Designing a nanobody against a protein of plasmid pARN4

The target, from the Sulfolobaceae plasmid pARN4: MNMRWLKKREVIIYFLLFKKFRYEKFNIADAFSVLGPYFSKKVTYNSISYMTKIGLITKLSNVEYRLNPFDDFVLSFLAKPYLERRVTLRRRIQ

The starting nanobody, numbered sequentially like the target: QVQLVESGGGLVQAGGSLRLSCAASGSIIFSGQVGWYRQAPGKQRELVAAITGGGYIYYADSVKGRFTLSRDNAKNTVYLQMNSLKPEDTAVYYCNVFDDDDYWGQGTQVTVSS

The two are predicted to dock like this:
């Protein structure tokens, strides 16, 4: 798969950010403040970048981000590709 | 090398429609966040609509219900259908691809007259 599933650390980072910001926009410095007790700035930035790439975060501007709903992400990232293959398989059998 | 080529901008009356297109050439892959920003004179460039690698679609509140973002993977092209245009939609619209690198188009002017 071109895009890997989330690491444990990335899931934890998402929900630490979610607990603080919900779906309100935040900047990278806000993220550093929330995550700094646990993670370096590099780990924080790399995690936010990857979550943006796979669609768990939306980049709103050069410095602002917003979390996307985790359930929507799971549905679009995992469930939709799986369910589409199931429909194709059922059509071929029938 | 690597280019994003935008088209479809222009002058339109309020209430009208435009369809912006962005085609990628070279090695650009529509992965990560792909979409459209806009910048009006004297304002910061802001995200209008984007599709992520996972298929989640974002729309700015000011355009929800009026603009539709779509992509055609076979043509390596992303589209912004803009309906019910308003004078406040007047801006330069930029195609953007953000993954590990940040790629921008040249911009296309959209002008909505009253």
């Amino acid at each position: 798969m071109n895009m890997r599933w989330l690491k444990k650390r990335e899931v934890i980072i998402y929900f630490l950010l979610f607990k603080k910001f919900r779906y309100e926009k935040f900047n990278i410095a806000d993220a550093f403040s929330v995550l700094g007790p646990y993670f370096s700035k590099k780990v924080t930035y790399n995690s936010i970048s990857y979550m943006t790439k796979i669609g768990l975060i939306t980049k709103l501007s050069n410095v602002e981000y917003r979390l996307n709903p985790f359930d929507d992400f799971v549905l679009s990232f995992l469930a939709k590709p799986y369910l589409e293959r199931r429909v194709t398989l059922r059509r071929r059998i029938q | 090398q690597v280019q994003l080529v935008e088209s479809g901008g222009g002058l339109v009356q309020a209430g009208g429609s435009l369809r912006l297109s962005c085609a990628a050439s070279g090695s650009i892959i529509f992965s990560g966040q792909v979409g459209w920003y806009r910048q009006a004179p004297g304002k910061q460039r802001e995200l209008v609509a984007a599709i992520t690698g996972g298929g989640y679609i974002y729309y700015a509140d000011s355009v929800k219900g009026r603009f539709t973002l779509s992509r055609d993977n076979a043509k390596n092209t992303v589209y912004l259908q803009m309906n019910s245009l308003k004078p406040e939609d007047t801006a330069v619209y930029y195609c953007n691809v953000f993954d590990d690198d940040d790629y921008w188009g040249q911009g296309t002017q959209v002008t909505v007259s009253s």

All structures and outcomes here are computed, not measured, and each effect comes from comparing predicted interfaces.

1. The starting nanobody is the first baseline, the design against which a change is judged. We begin with Y56R in CDR2, where the tyrosine has no known partners because the starting complex cannot be modelled reliably. The design ranks worse. Its placement is also uncertain, so contacts offer no explanation.

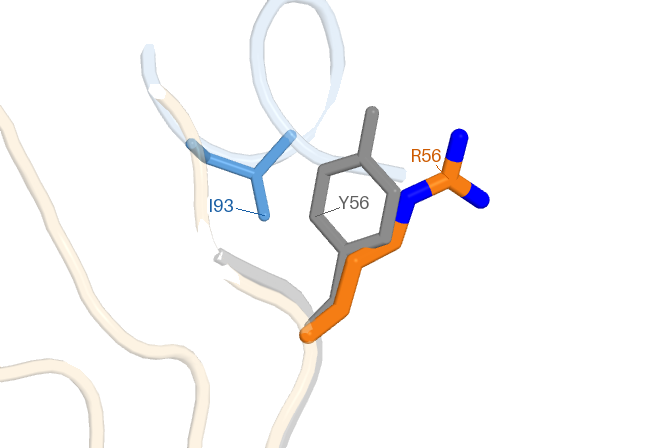
Y56R near target I93, with the old binder laid onto the new pose; in close-ups the old side chain is gray, the new one orange and target residues blue. Each close-up shows one of several predicted models, with close polar atoms joined by dashes; only those that persist from model to model count as bonds in the text.

2. G32P replaces a flexible CDR1 glycine, again without known partners, with rigid proline. Predicted binding is reduced. Proline restricts the shapes a loop can take, but with neither complex well defined we cannot say whether that matters.

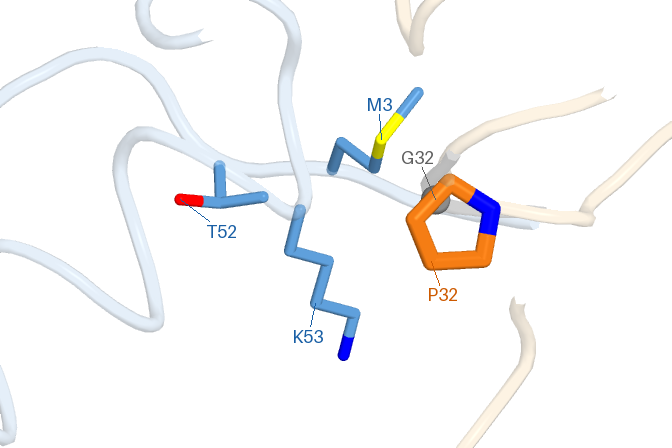
G32P with target M3, T52 and K53.

3. This design combines S31A and G32T in CDR1 with G53L and Y58V in CDR2. None of the old residues has an established contact. Together the changes are predicted to be harmful. The nanobody still finds no dependable position, and no single change can be blamed.

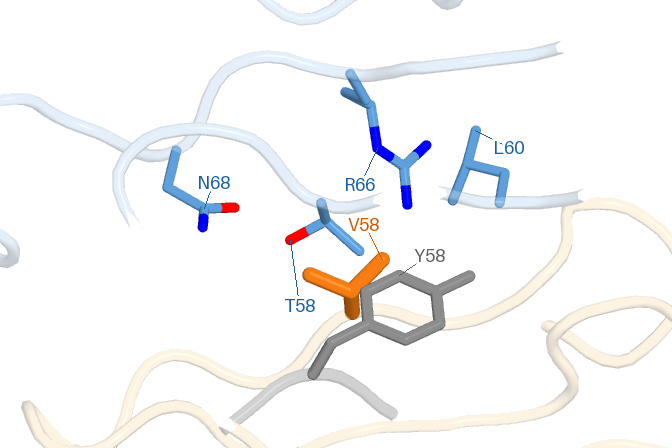
Y58V with target T58, L60, R66 and N68.

4. S31R and G32K add positive charge to CDR1, while Y56Q and F98L remove aromatic rings from CDR2 and CDR3. The original partners are again unknown. Predicted affinity decreases. The complex remains too uncertain to interpret, and the starting sequence stays as the baseline.

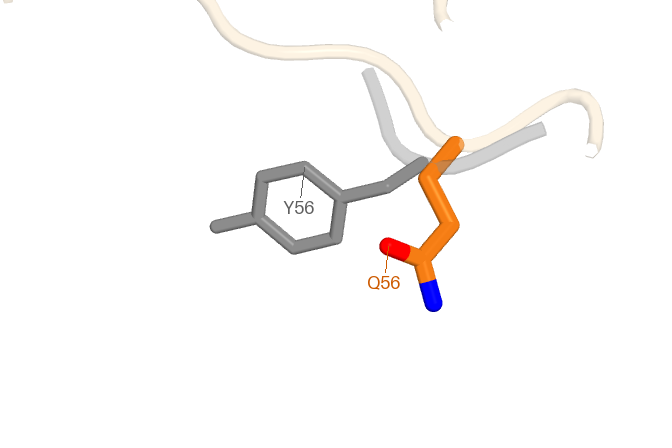
Y56Q, with the old binder laid onto the new pose and no target residue close enough to draw.

5. T52A trims a CDR2 threonine of the binder, so far without defined contacts, to alanine. Predicted binding is greatly improved, and this design becomes the baseline. A credible complex now appears, in which binder A52 lightly brushes target T52, K53, I54 and G55, at the end of a helix and the turn after it. Since alanine itself makes so little contact, the likely benefit is room: losing the branched side chain may let CDR2 lie close to the target.

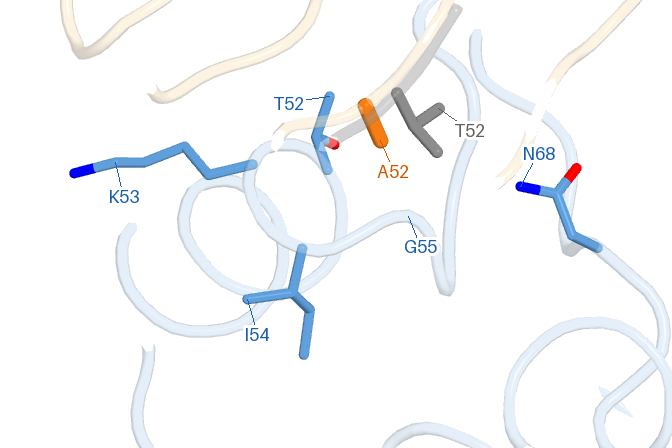
Binder T52A with target T52, K53, I54, G55 and N68.

6. Y58D puts aspartate in place of a CDR2 tyrosine that rests against target T58, L60 and R66. The design ranks far worse. The model can no longer place the nanobody with confidence. An acid might seem a good partner for target R66, but aspartate is short and probably cannot replace the broad surface that the ring lays across these residues.

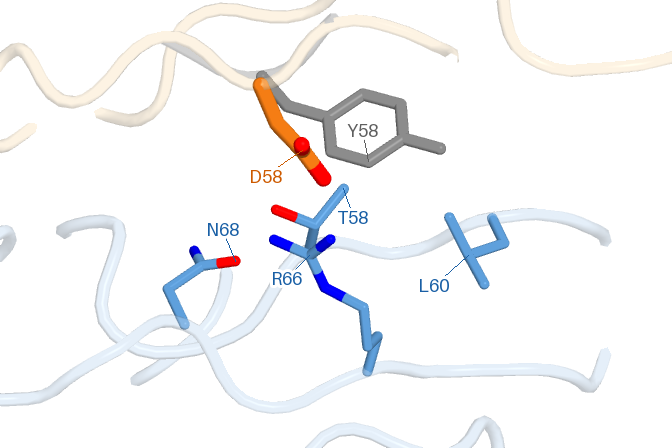
Y58D with target T58, L60, R66 and N68, the variant laid onto the earlier pose.

7. Next come G32R, G55N, Y56Q and F98W. In the baseline, binder G32 grazes target K53 and binder G55 grazes target S76. Binder Y56 lies against target G55, N68 and D72, and binder F98 against target T52 and K59. Predicted affinity decreases sharply, and the defined binding position is lost. Crowding by the larger residues or removal of the tyrosine ring could each be responsible.

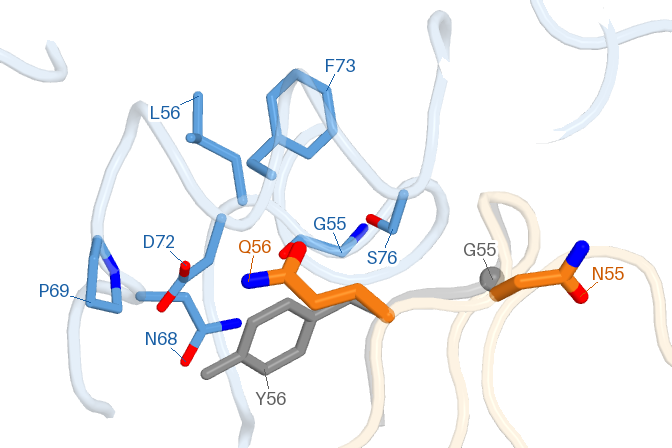
Binder Y56Q and G55N with target G55, L56, N68, P69, D72, F73 and S76, the variant laid onto the earlier pose.

8. Y56T alone keeps a hydroxyl group but removes the ring that meets target G55, N68 and D72. The change is predicted to be very harmful. No reliable complex remains, which suggests that a short polar side chain cannot span this patch as tyrosine does.

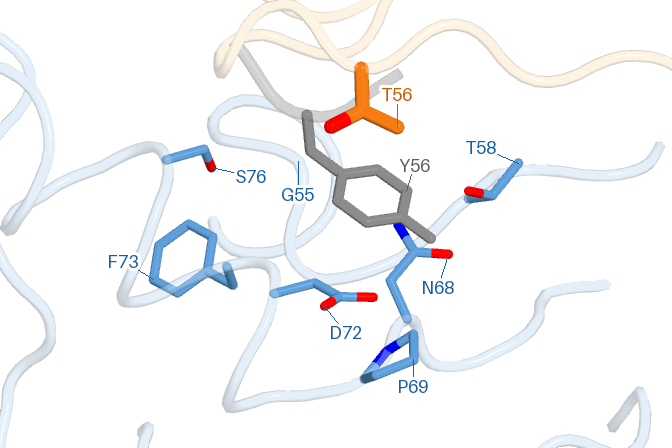
Y56T with target G55, T58, N68, P69, D72, F73 and S76.

9. G53R gives a long, charged side chain to a CDR2 glycine whose backbone hydrogen-bonds to the backbone of target K53. Predicted binding is strongly reduced. The arginine reaches target M3 and I54, and binder A52 presses closer to target G55, but the backbone bond disappears. Binder Q33 also loses target T52, and binder Y37 loses target K59 and L60. Arginine seems too bulky for this close approach, and its charge may sit poorly beside a lysine.

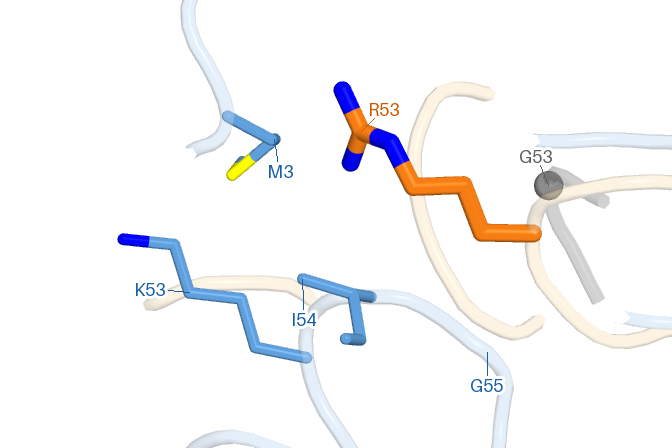
G53R with target M3, K53, I54 and G55, the old binder laid onto the new pose.

10. G55I enlarges the binder's CDR2 glycine that just reaches target S76. The result ranks far worse. Isoleucine does settle against target F73 and S76, so the contacts alone do not explain the loss. One possibility is that the turn needs backbone angles that glycine adopts easily and a branched residue does not.

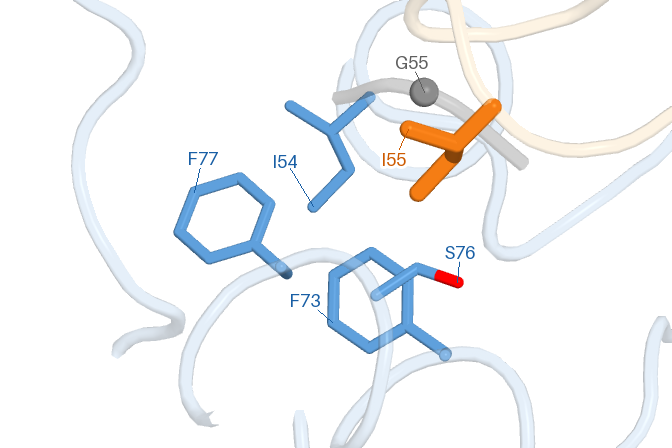
Binder G55I with target I54, F73, S76 and F77.

11. F98D swaps the CDR3 ring that leans on target T52 and K59 for an acid. Predicted binding is essentially unchanged, and the baseline stands. The aspartate forms a salt bridge with target K59. Meanwhile binder D100 loses its salt bridge to target K53, and binder Q33 and Y37 lose contact with target T52 and L60, respectively. Gains and losses appear to cancel.

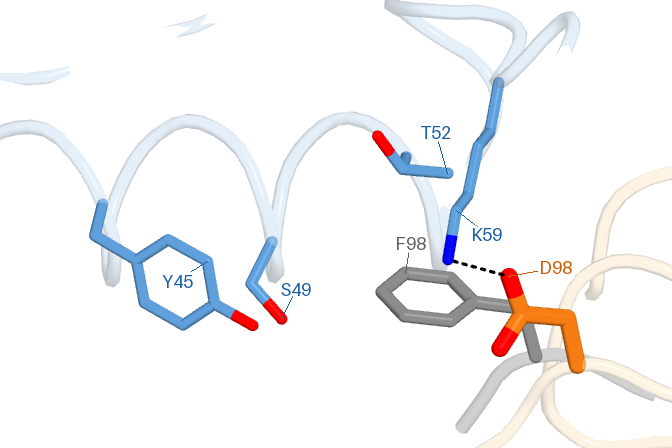
F98D with target Y45, S49, T52 and K59.

12. Y56L replaces the tyrosine lying on target G55, N68 and D72 with a sizeable aliphatic residue. Predicted affinity decreases steeply. Leucine keeps target N68 and D72 but misses target G55. Taken with the threonine result, this suggests that the site favors tyrosine's long, flat shape, and that hydrophobicity is not enough.

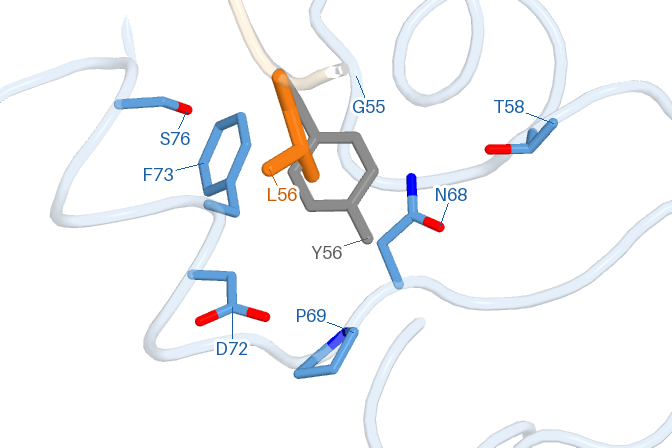
Y56L with target G55, T58, N68, P69, D72, F73 and S76.

13. G53A in CDR2 is combined with F98E, D99T and D101N in CDR3. Beforehand, binder G53 has its backbone bond to target K53, and binder F98 touches target T52 and K59. Binder D99 forms a salt bridge with target K53, while binder D101 has no lasting contact. Predicted binding is improved, and all four changes enter the baseline. Binder A53 keeps the backbone bond and nestles against target M3 and K53, and binder G54 adds another backbone bond to that lysine. Binder E98 both lies along target K59 and pairs with its charge. Binder T99 and N101 have no steady partners, the salt bridges from positions 99 and 100 are gone, and binder Y37 leaves target K59 and L60. A snugger CDR2 and glutamate's longer reach may outweigh these losses, though no change is tested alone.

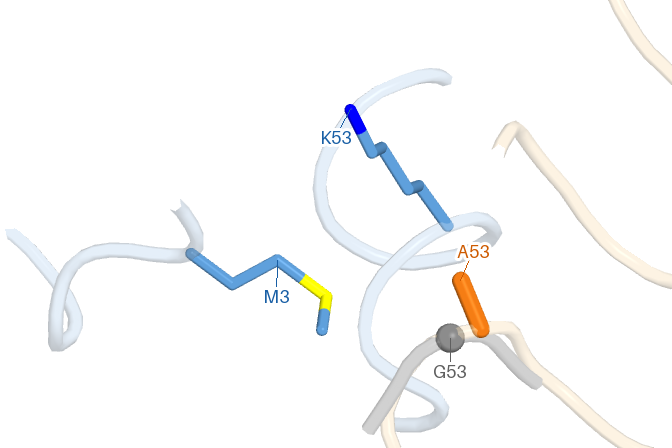
G53A with target M3 and K53.

14. Q33L, A52N, G54Y and Y58T all alter contacting residues. Binder Q33, in CDR1, touches target T52 and K59 and hydrogen-bonds to the latter's backbone. Binder A52 skims target residues 52 to 55, binder G54 bonds to the backbone of target K53, and binder Y58 covers target T58, L60 and R66. The set is predicted to be very harmful. The complex becomes indeterminate, plausibly because a polar side chain and a ring are removed while two tight positions are enlarged.

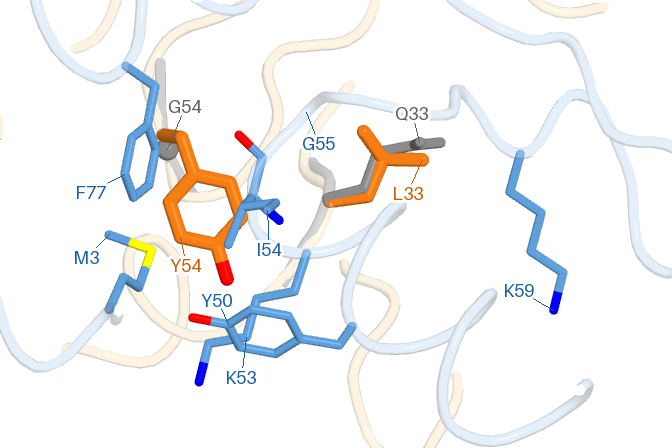
G54Y and Q33L with target M3, Y50, K53, I54, G55, K59 and F77, the variant laid onto the earlier pose.

15. S31E places an acid at a CDR1 position in faint contact with target K53. The change is predicted to be harmless but brings no clear gain, so it is not kept. Glutamate likewise only grazes the lysine and forms no salt bridge. Being near an opposite charge is apparently not sufficient.

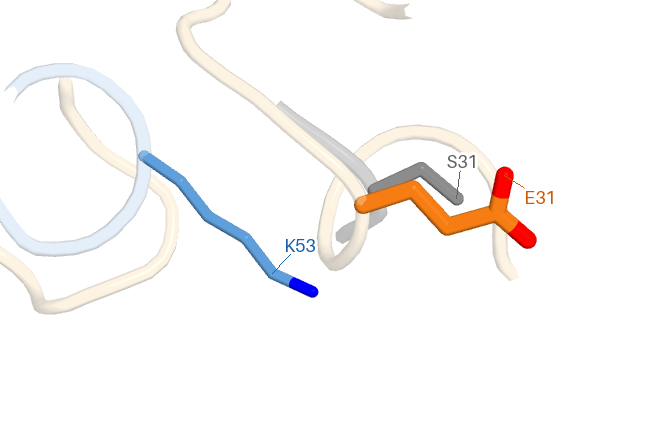
S31E with target K53.

16. This design carries S31I, G55Q, Y56V and D102G. Binder S31, G55 and D102 make slight contact with target K53, S76 and N62, respectively, while binder Y56 covers its usual patch. It ranks far worse. The nanobody shifts: its I31 brushes target M3 and K53 and its Q55 meets target S76, but its V56 and G102 hold nothing steadily. Binder Q33 slips off target K59, and binder A53 lets go of target K53. The single changes at positions 55 and 56 make these two the likeliest causes.

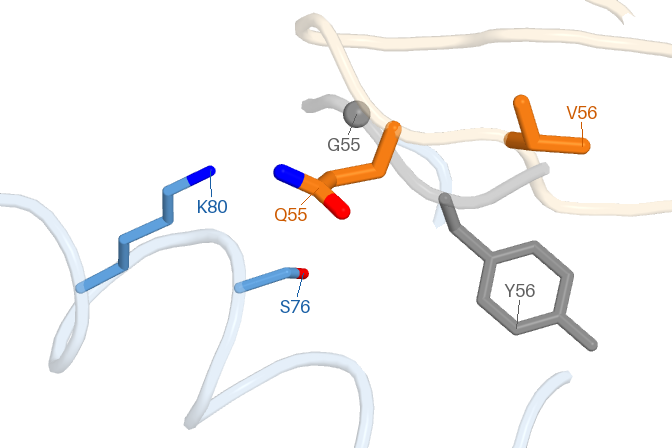
Binder Y56V and G55Q with target S76 and K80, the old binder laid onto the new pose.

17. I29F in CDR1 accompanies A52H, A53G and G55R in CDR2. Binder I29 has no stable partner, binder A52 skims target residues 52 to 55, binder A53 holds target M3 and K53, and binder G55 grazes target S76. Predicted affinity decreases. Binder H52 hydrogen-bonds to target T58 and the backbone of target T52 and touches target G55, so a larger residue can be accommodated here. Binder R55 reaches target S76 and P81, and binder F29 remains free. Binder G54 shifts its backbone bonding from target K53 to I54 and F77, and binder Y37 regains target K59. Binder G53 keeps its backbone bond but loses alanine's packing. That loss or the rearranged turn may offset the new contacts, but the causes cannot be separated.

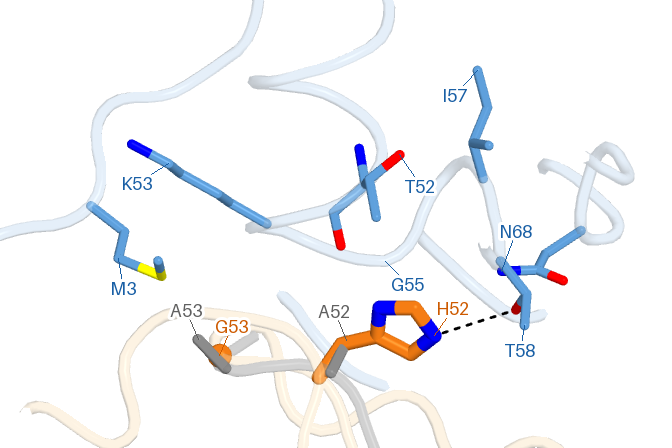
A52H and A53G with target M3, T52, K53, G55, I57, T58 and N68.

18. Q33R lengthens the CDR1 residue that touches target T52 and K59 and hydrogen-bonds to the K59 backbone. Predicted binding is greatly reduced. The model finds no trustworthy arrangement, perhaps because arginine cannot reproduce the amide's fit and brings positive charge next to a lysine.

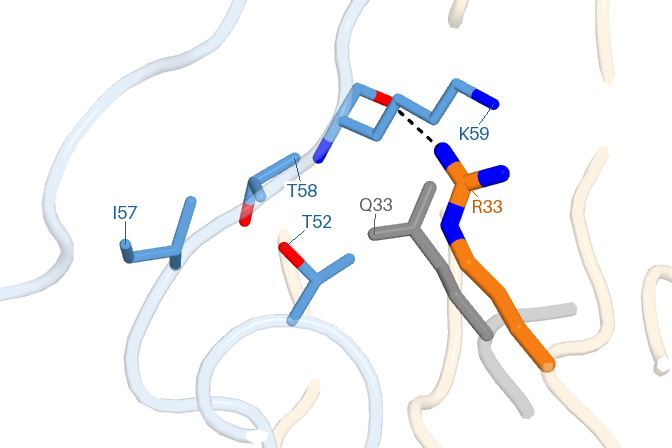
Q33R with target T52, I57, T58 and K59.

The best design overall is design 13, which carries T52A, G53A, F98E, D99T and D101N. It ranks far better than the start, and its interface is predicted with confidence.

Its sequence is: QVQLVESGGGLVQAGGSLRLSCAASGSIIFSGQVGWYRQAPGKQRELVAAIAAGGYIYYADSVKGRFTLSRDNAKNTVYLQMNSLKPEDTAVYYCNVETDNDYWGQGTQVTVSS

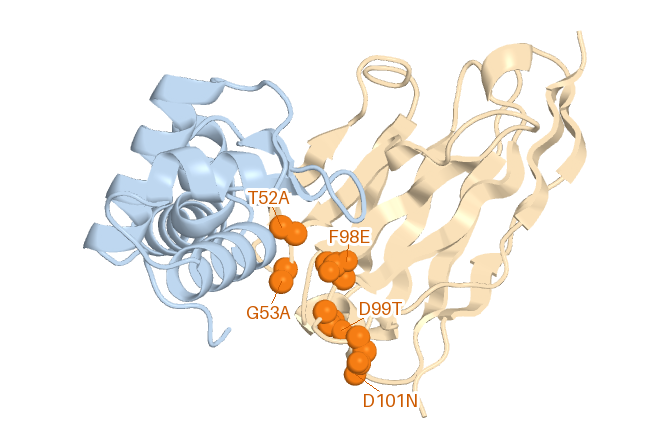
The final complex, with the target pale blue, the binder pale orange and side chains that differ from the start as orange spheres.

The predictions favor a compact CDR2 lying close to the target. Alanine at binder position 52 gives the largest gain from a single change. Binder A53 and G54 bond backbone to backbone with target K53, with the alanine also touching target M3, and glycine is preferred at binder position 55. Two binder tyrosines supply broad contact: Y56 on target G55, N68 and D72, and Y58 on target T58, L60 and R66. Framework residue L47 of the binder also rests on target L60.

Around target K59, the models favor glutamine at binder position 33 to bond with the backbone. Glutamate at position 98 pairs with the lysine's charge in the best design, although its individual benefit is unproven. The changes predicted to be most clearly harmful are arginine at binder position 33 or 53, isoleucine at 55, and smaller residues in place of either tyrosine.